# Side-chain swaps in a nanobody against a Brassiceae protein

The target is a reverse transcriptase zinc-binding domain-containing protein from Brassiceae, possibly just one domain of it: MCVLCKGAAETRNHLFYECSFTGQIWEHLTKGILGNSYTNVWSEIVTLISKCSREKNSLFCIRYALQASIHTIWRERNKIRHGEKPLPLSKLKKLIDKGVRNKLSLMRSKGLKGRETILQFWFETRLQIAIERME

The starting binder is a 121-residue nanobody: QVQLQESGGGLVQAGGSLRLSCAASRSLSNILFMNWYRQPPGMQRELVATIFNEGGTYYADSVKGRFTISRDRARNTVYLQMNSLKPEDTGVYYCNAIEFDEGEIDLDVYWGQGTQVTVSS

Computed backbone of the complex, before any changes:
Amino acid sequence: MCVLCKGAAETRNHLFYECSFTGQIWEHLTKGILGNSYTNVWSEIVTLISKCSREKNSLFCIRYALQASIHTIWRERNKIRHGEKPLPLSKLKKLIDKGVRNKLSLMRSKGLKGRETILQFWFETRLQIAIERME
Amino acid sequence: QVQLQESGGGLVQAGGSLRLSCAASRSLSNILFMNWYRQPPGMQRELVATIFNEGGTYYADSVKGRFTISRDRARNTVYLQMNSLKPEDTGVYYCNAIEFDEGEIDLDVYWGQGTQVTVSS
Repeated sequence: MCVLCKGAAETRNHLFYECSFTGQIWEHLTKGILGNSYTNVWSEIVTLISKCSREKNSLFCIRYALQASIHTIWRERNKIRHGEKPLPLSKLKKLIDKGVRNKLSLMRSKGLKGRETILQFWFETRLQIAIERME
Repeated sequence: QVQLQESGGGLVQAGGSLRLSCAASRSLSNILFMNWYRQPPGMQRELVATIFNEGGTYYADSVKGRFTISRDRARNTVYLQMNSLKPEDTGVYYCNAIEFDEGEIDLDVYWGQGTQVTVSS
């Protein structure tokens, strides 16, 4: 039984990102970037991030969001299996978003070539999700 | 930079076993996850298995219960144990790693050169 969603078995593919709990995290982080190309299927995600076919800032944000969400989900799952109280989904989303924003702010402050607008890009993809919901 | 070197491929009878190795040039603790892909003759590369740096694995449905991905952190090596091999497992097997390089503030995607696996009926 998956300790995060409590509604399905923790199969080998469930946690990343077919689980109703973790899927909501992944959607939150990446739907605004991927739009109609959004996927929660692991093999598709790995293929997507392994190619250099996307715009540089978009690809970095997807890759970094993936890394941050894997770390956070695994740590949360292990904490719950060892008796700790689950964090609410909204708190996990905020923690990961803050981690991404902190990383992107650092990249901007270092003046890295081609990364000057990466934080603004991240912000715009958050607004894109909100706009889509209004329609 | 990470250099990836696959080994352990070869010719094997159906029902047999092989163990593939992927040696990384430095510590695996900086790698988000490592993958095995395969490319069957005349087909696209397909994901076979993933091992996550923090724990956990993924397997394609086609290899479920027959293949096991594992790692030896001391040797910076990831393994793919392939049991109950079938002719459809034939292909070039590639190791892949995704790493966040702190010095370049970017993600690096590394591929090995591949190792041939041929399963005869």

The site is mostly helical. The target's W42 and F16 lie beside the binder's CDR2, which also reaches R12, N13, I70, H71 and W74. CDR1 covers the target's W42, V46, I49, L66 and Q67, while CDR3 meets its I49, S50, F60, R63 and Y64. Numbering runs sequentially along each chain, without an antibody scheme.

All structures and binding changes here are computed predictions, not observations. Each variant is made from, and compared with, the best design so far, called the reference. Swaps always name binder residues.

## 1. I105Y+V109Y

For I105Y+V109Y, predicted binding is much lower. In CDR3, I105 only grazes the target's F60 and R115, and V109 rests against its S50. With tyrosine at both positions, no reliable complex emerges. The rings may be too bulky, though either swap could be responsible. The starting design remains the reference.

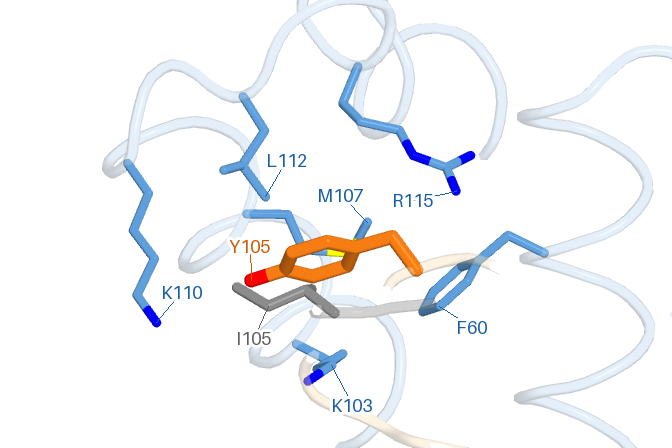
I105Y near the target's F60, M107, L112 and R115, with the old side chain gray, the new one orange and target residues blue. Throughout, dashed lines are the polar contacts of just the one model drawn; the description keeps to bonds found in a majority of the models.

## 2. I98F

Here I98F is examined. Modelled binding is enhanced by it. In CDR3, isoleucine touches only the target's I49, whereas phenylalanine spreads across V46, I49 and S50. A broad nonpolar ring probably covers this largely hydrophobic helix face better. This variant becomes the reference.

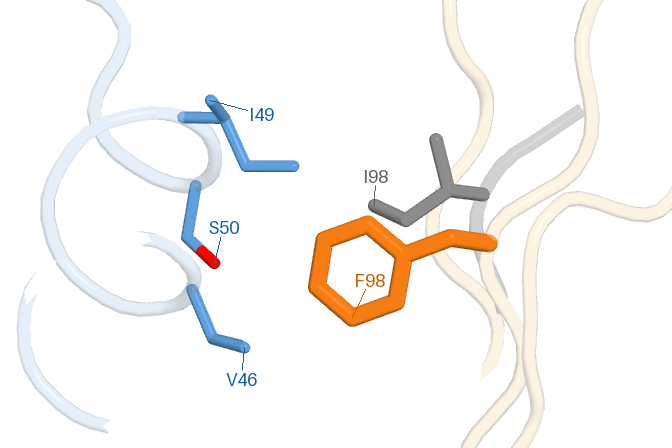
I98F beside the target's V46, I49 and S50.

## 3. T50D+F98L

The model suggests that T50D+F98L leaves affinity far lower than before. T50, in CDR2, lies against the target's W42 and hydrogen-bonds to it, while F98 covers V46, I49 and S50. The variant cannot be placed with confidence. Burying a charge beside tryptophan may be costly, as may losing the ring at 98. Neither swap is kept.

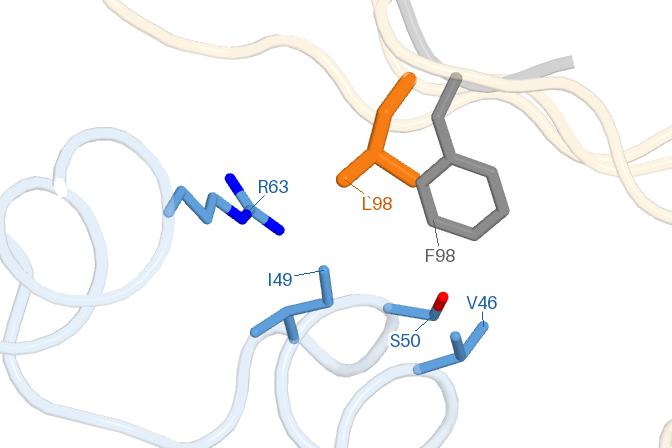
F98L with the target's V46, I49, S50 and R63.

## 4. F100P

Once F100P is made, the binder is expected to grip more loosely than the reference. The CDR3 phenylalanine contacts the target's F60, R63, Y64 and Q67; proline retains only Q67. New contacts elsewhere, including the binder's Y37 with the target's V46 and T47, come with lost CDR2 hydrogen bonds. Proline is probably too small for this aromatic patch, and F100 stays.

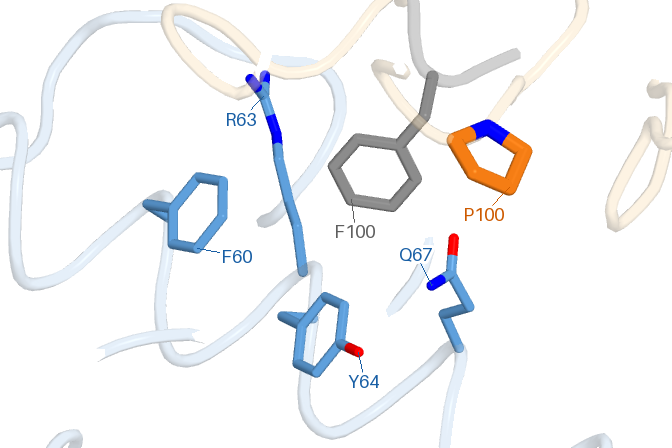
F100P facing the target's F60, R63, Y64 and Q67.

## 5. N35G+I105M

For N35G+I105M, computed binding is lower. N35, in CDR1, just brushes the target's V46, and glycine makes no lasting contact. Methionine keeps I105's contacts with the target's M107 and L112 and adds K103 and L106, while the binder's F98 leaves the target's S50. The wider reach does not explain the decline; glycine may loosen the binder's own structure. Both swaps are dropped.

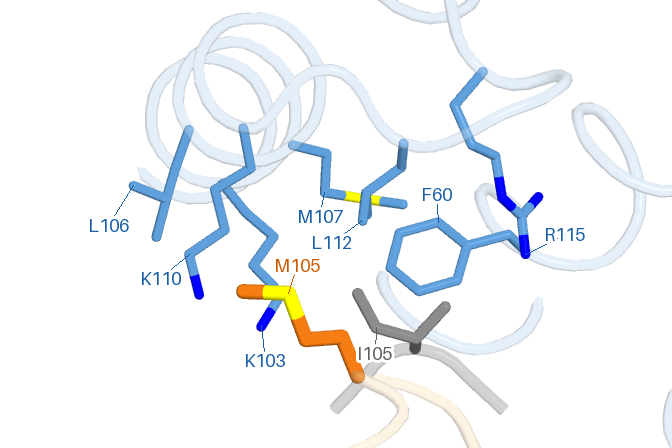
I105M among the target's K103, L106, M107 and L112.

## 6. F98I+E102D

Here F98I+E102D is examined. Predicted binding is diminished by it. Returning to isoleucine gives up the target's V46. In CDR3, D102 gains a salt bridge and a backbone hydrogen bond to the target's K103, where E102 had no stable partner, but CDR2 loses hydrogen bonds to R12 and W74. The result fits the earlier preference for F98, and the reference stands.

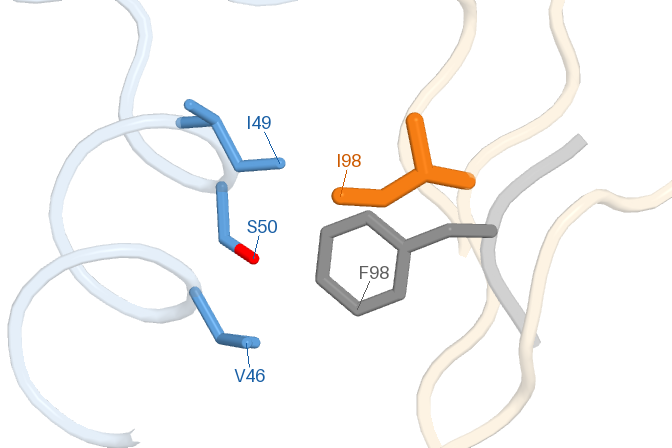
F98I beside the target's V46, I49 and S50.

## 7. F33I+E54L

The model suggests that F33I+E54L leaves affinity far lower than before. In CDR1, isoleucine keeps the target's W42 and V46 but loses I49. In CDR2, leucine still touches the target's H71, but gives up the hydrogen bond to it and all contact with W74, including a backbone hydrogen bond. The binder's Y59 also leaves the target's R12. Weaker CDR2 anchoring is a plausible cause, though the swaps are not separated. Neither is carried forward.

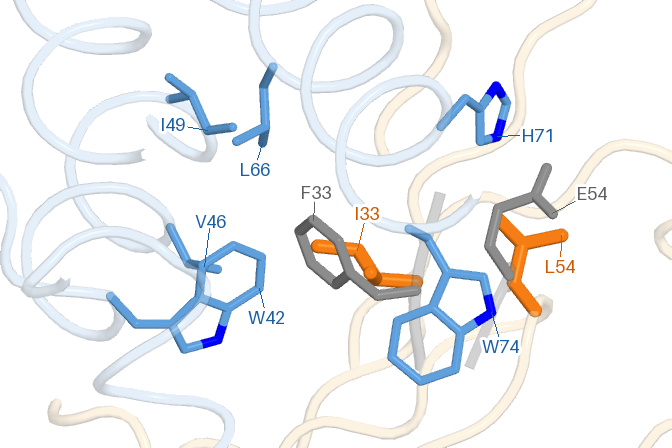
F33I+E54L with the target's W42, V46, I49, H71 and W74.

## 8. G103T

Once G103T is made, the binder is predicted to hold the target more loosely. Both residues form a backbone hydrogen bond to the target's K103, so the contacts offer no explanation. CDR3 may need glycine's backbone freedom here, and G103 stays.

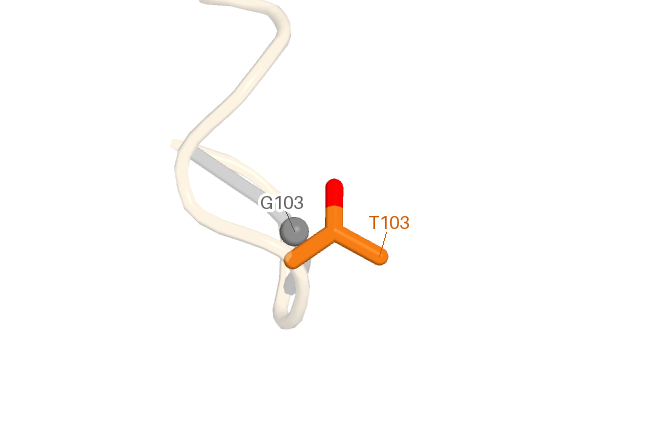
G103T, with no target residue close enough to be drawn.

## 9. F33W+Y58K

For F33W+Y58K, expected binding is much lower. F33 sits against the target's W42, V46 and I49, and Y58, in CDR2, against N13 and W42. The variant finds no convincing placement. Tryptophan may crowd the interface, or lysine may be a poor substitute for a ring beside the target's W42. Both swaps are discarded.

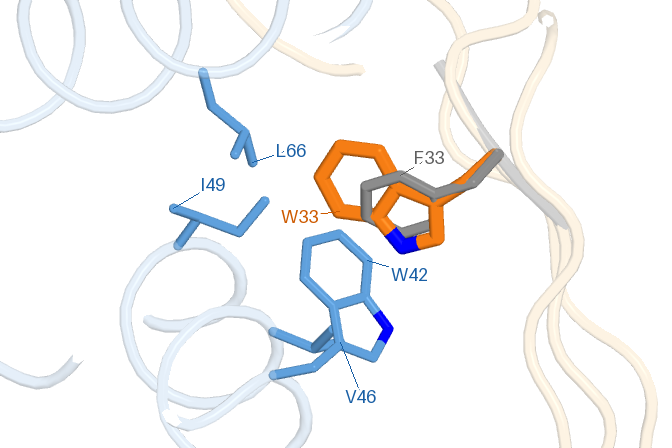
F33W overlaid on the reference pose, near the target's W42, V46, I49 and L66.

## 10. L107F

Here L107F is examined. Computed binding is enhanced by it. This CDR3 leucine reaches only the target's R63; phenylalanine adds F60, Y64 and Q67. A flat ring likely suits both the aromatic neighbors and the long arginine side chain. The gain comes even though CDR2 loses hydrogen bonds to the target's R12 and W74, and the binder's F98 slips off V46. The new reference carries I98F+L107F.

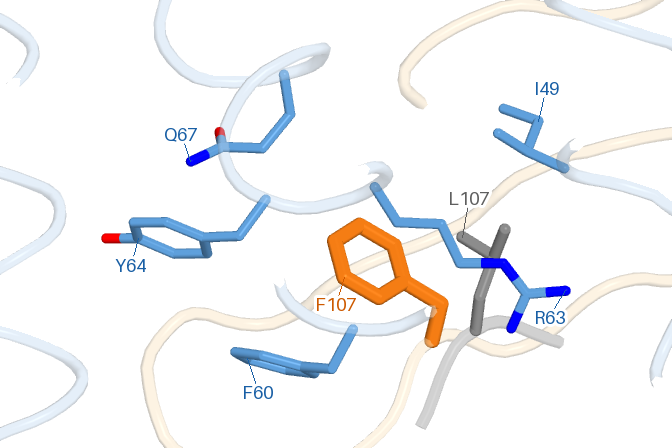
L107F with the target's F60, R63, Y64 and Q67.

## 11. F100Y

The model suggests that F100Y leaves affinity about where it was. Tyrosine keeps the target's Y64, trades F60 for Q67 and hydrogen-bonds to K103, which phenylalanine merely touched. Elsewhere, the binder's Y59 loses the target's R12 and N13 as other contacts form. Gains and losses seem to cancel. Unlike proline, tyrosine is tolerated, but the reference keeps F100.

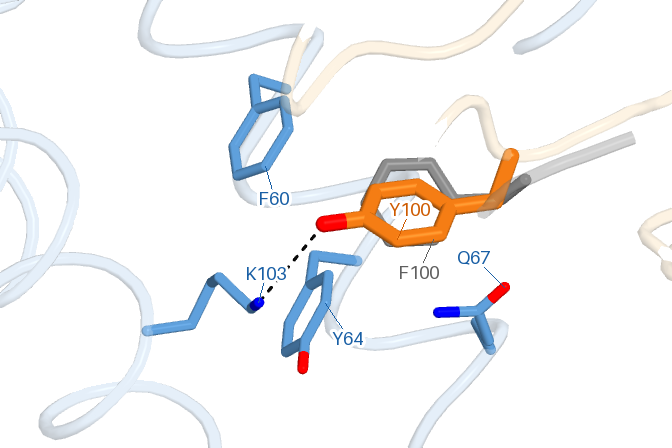
F100Y near the target's F60, Y64, Q67 and K103.

## 12. F107E

Once F107E is made, the binder is expected to grip far more loosely. The ring that covered the target's F60, R63, Y64 and Q67 is gone, and no dependable complex is found. Glutamate could in principle pair with R63, but this patch appears to need nonpolar surface more than an opposite charge. F107 stays.

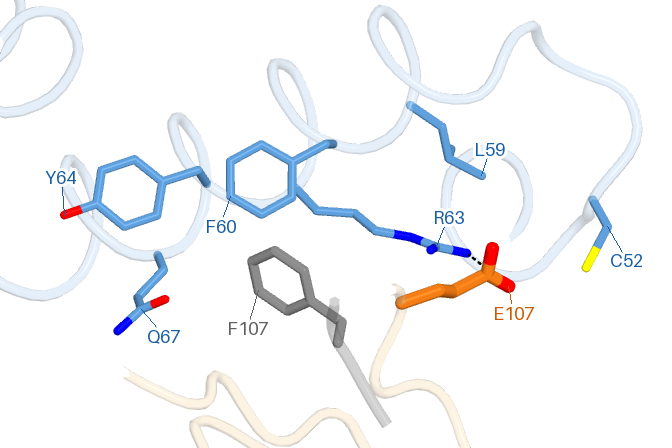
F107E with the target's F60, R63, Y64 and Q67.

## 13. T50W

For T50W, modelled binding is much lower. Threonine both nestles against the target's W42 and hydrogen-bonds to it; with tryptophan, the binding arrangement becomes uncertain. There is probably room only for a small residue, and the earlier variant containing T50D hints that size is not the only requirement. T50 is retained.

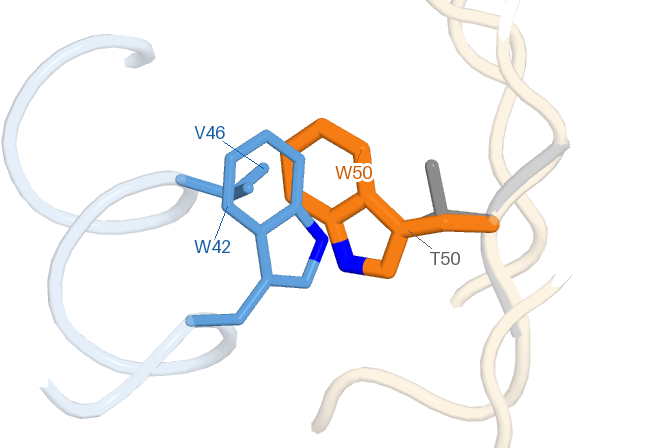
T50W overlaid on the reference pose, beside the target's W42 and V46.

## 14. Y59S+F107I

Here Y59S+F107I is examined. Predicted binding is sharply diminished by it. In CDR2, serine loses Y59's contact with the target's R12 and its backbone hydrogen bond to N13. Isoleucine at 107 keeps the target's R63 and Y64 but not F60 or Q67, and the binder's F100 also leaves F60. A new hydrogen bond from the binder's N96 to the target's S50 does not compensate. Removing either ring may contribute, and both are kept.

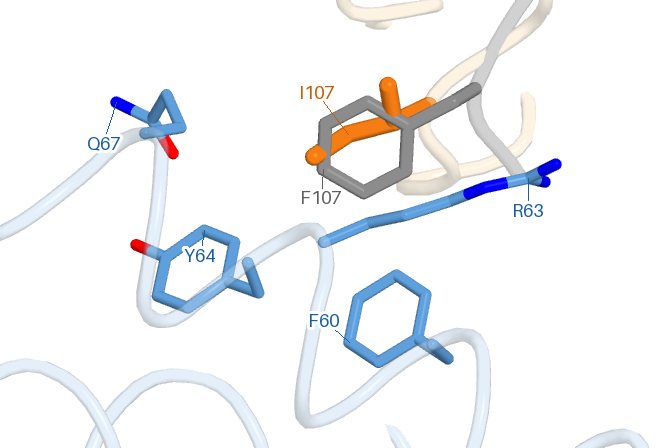
F107I facing the target's F60, R63, Y64 and Q67.

## 15. F33L+E54P

The model suggests that F33L+E54P leaves affinity higher than before. Leucine keeps only the target's W42, giving up V46, L66 and I70, although the binder's L32 picks up L66. Proline sacrifices glutamate's hydrogen bond to the target's H71, but fits against I70, H71 and W74 and restores the backbone hydrogen bond to W74. Its compact ring may steady CDR2 in a way leucine at 54 did not, though neither swap can be credited alone. Both join the reference.

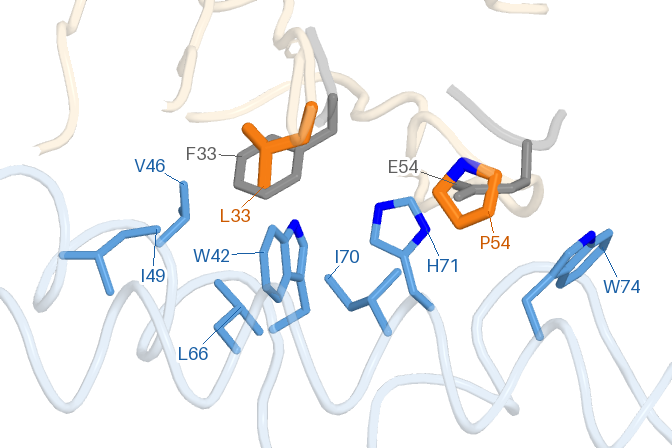
F33L+E54P with the target's W42, V46, L66, I70, H71 and W74.

## 16. E104L

Once E104L is made, the binder is predicted to grip about as tightly as the reference. Either side chain at this CDR3 position only skims the target's L112, which probably explains why trading charge for hydrophobicity matters so little. E104 stays.

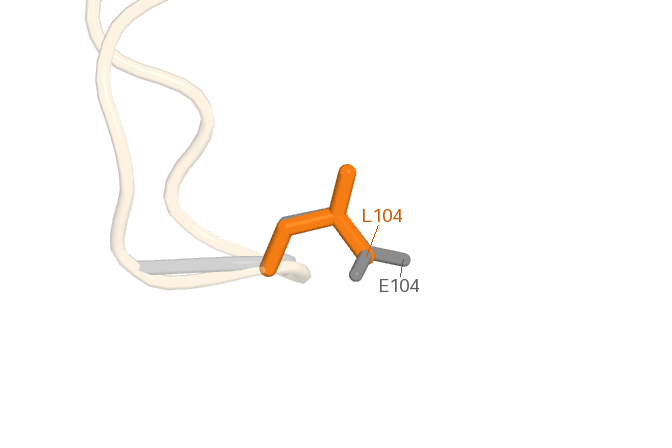
E104L, with no target residue near enough to be shown.

## 17. L32S

For L32S, computed binding is lower. This CDR1 leucine lies against the target's L66 and Q67. Serine keeps Q67 and adds a hydrogen bond to it, but loses L66, and the binder's F100 parts from Q67. The polar bond apparently cannot repay the lost nonpolar contact, so L32 remains.

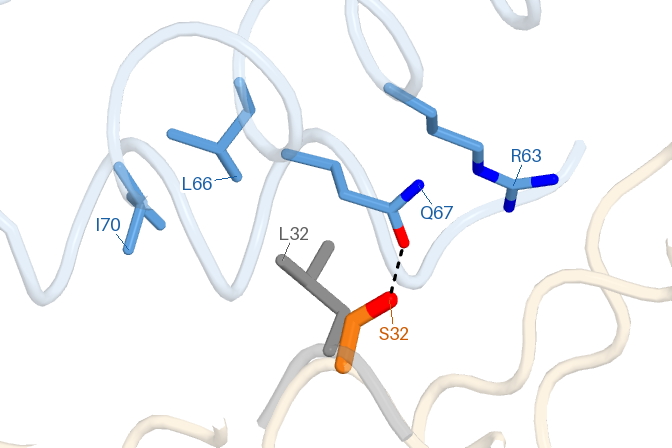
L32S near the target's R63, L66, Q67 and I70.

## What the target wants from a binder

The best design carries F33L+E54P+I98F+L107F. It has a confidently modelled interface and is predicted to bind far better than the start: QVQLQESGGGLVQAGGSLRLSCAASRSLSNILLMNWYRQPPGMQRELVATIFNPGGTYYADSVKGRFTISRDRARNTVYLQMNSLKPEDTGVYYCNAFEFDEGEIDFDVYWGQGTQVTVSS

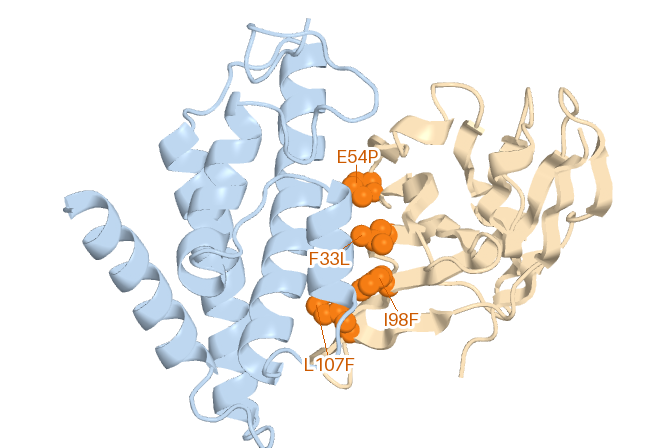
The final complex, with the target pale blue, the binder pale orange and side chains that differ from the start as orange spheres.

The predictions favor aromatic rings in CDR3: phenylalanine at 98 over the target's I49 and S50, phenylalanine at 107 against its F60, R63, Y64 and Q67, and phenylalanine or tyrosine at neighboring position 100. At the loop's edge, the binder's I105 meets the target's L106, M107 and L112, while its E102 and D106 form salt bridges with the target's K103 and R115.

Around the target's W42, the predictions favor small, neutral T50, accompanied by the binder's F52 and Y58, with Y59 reaching the target's R12 and N13. They favor leucine at 32 beside the target's L66, and, as a pair, leucine at 33 with proline at 54, the latter against the target's I70, H71 and W74.

They disfavor bulk at binder position 50, negative charge at 107, proline at 100, threonine in place of G103 and serine at 32. Across these variants, well-fitted nonpolar contact tends to be worth more than an added polar bond.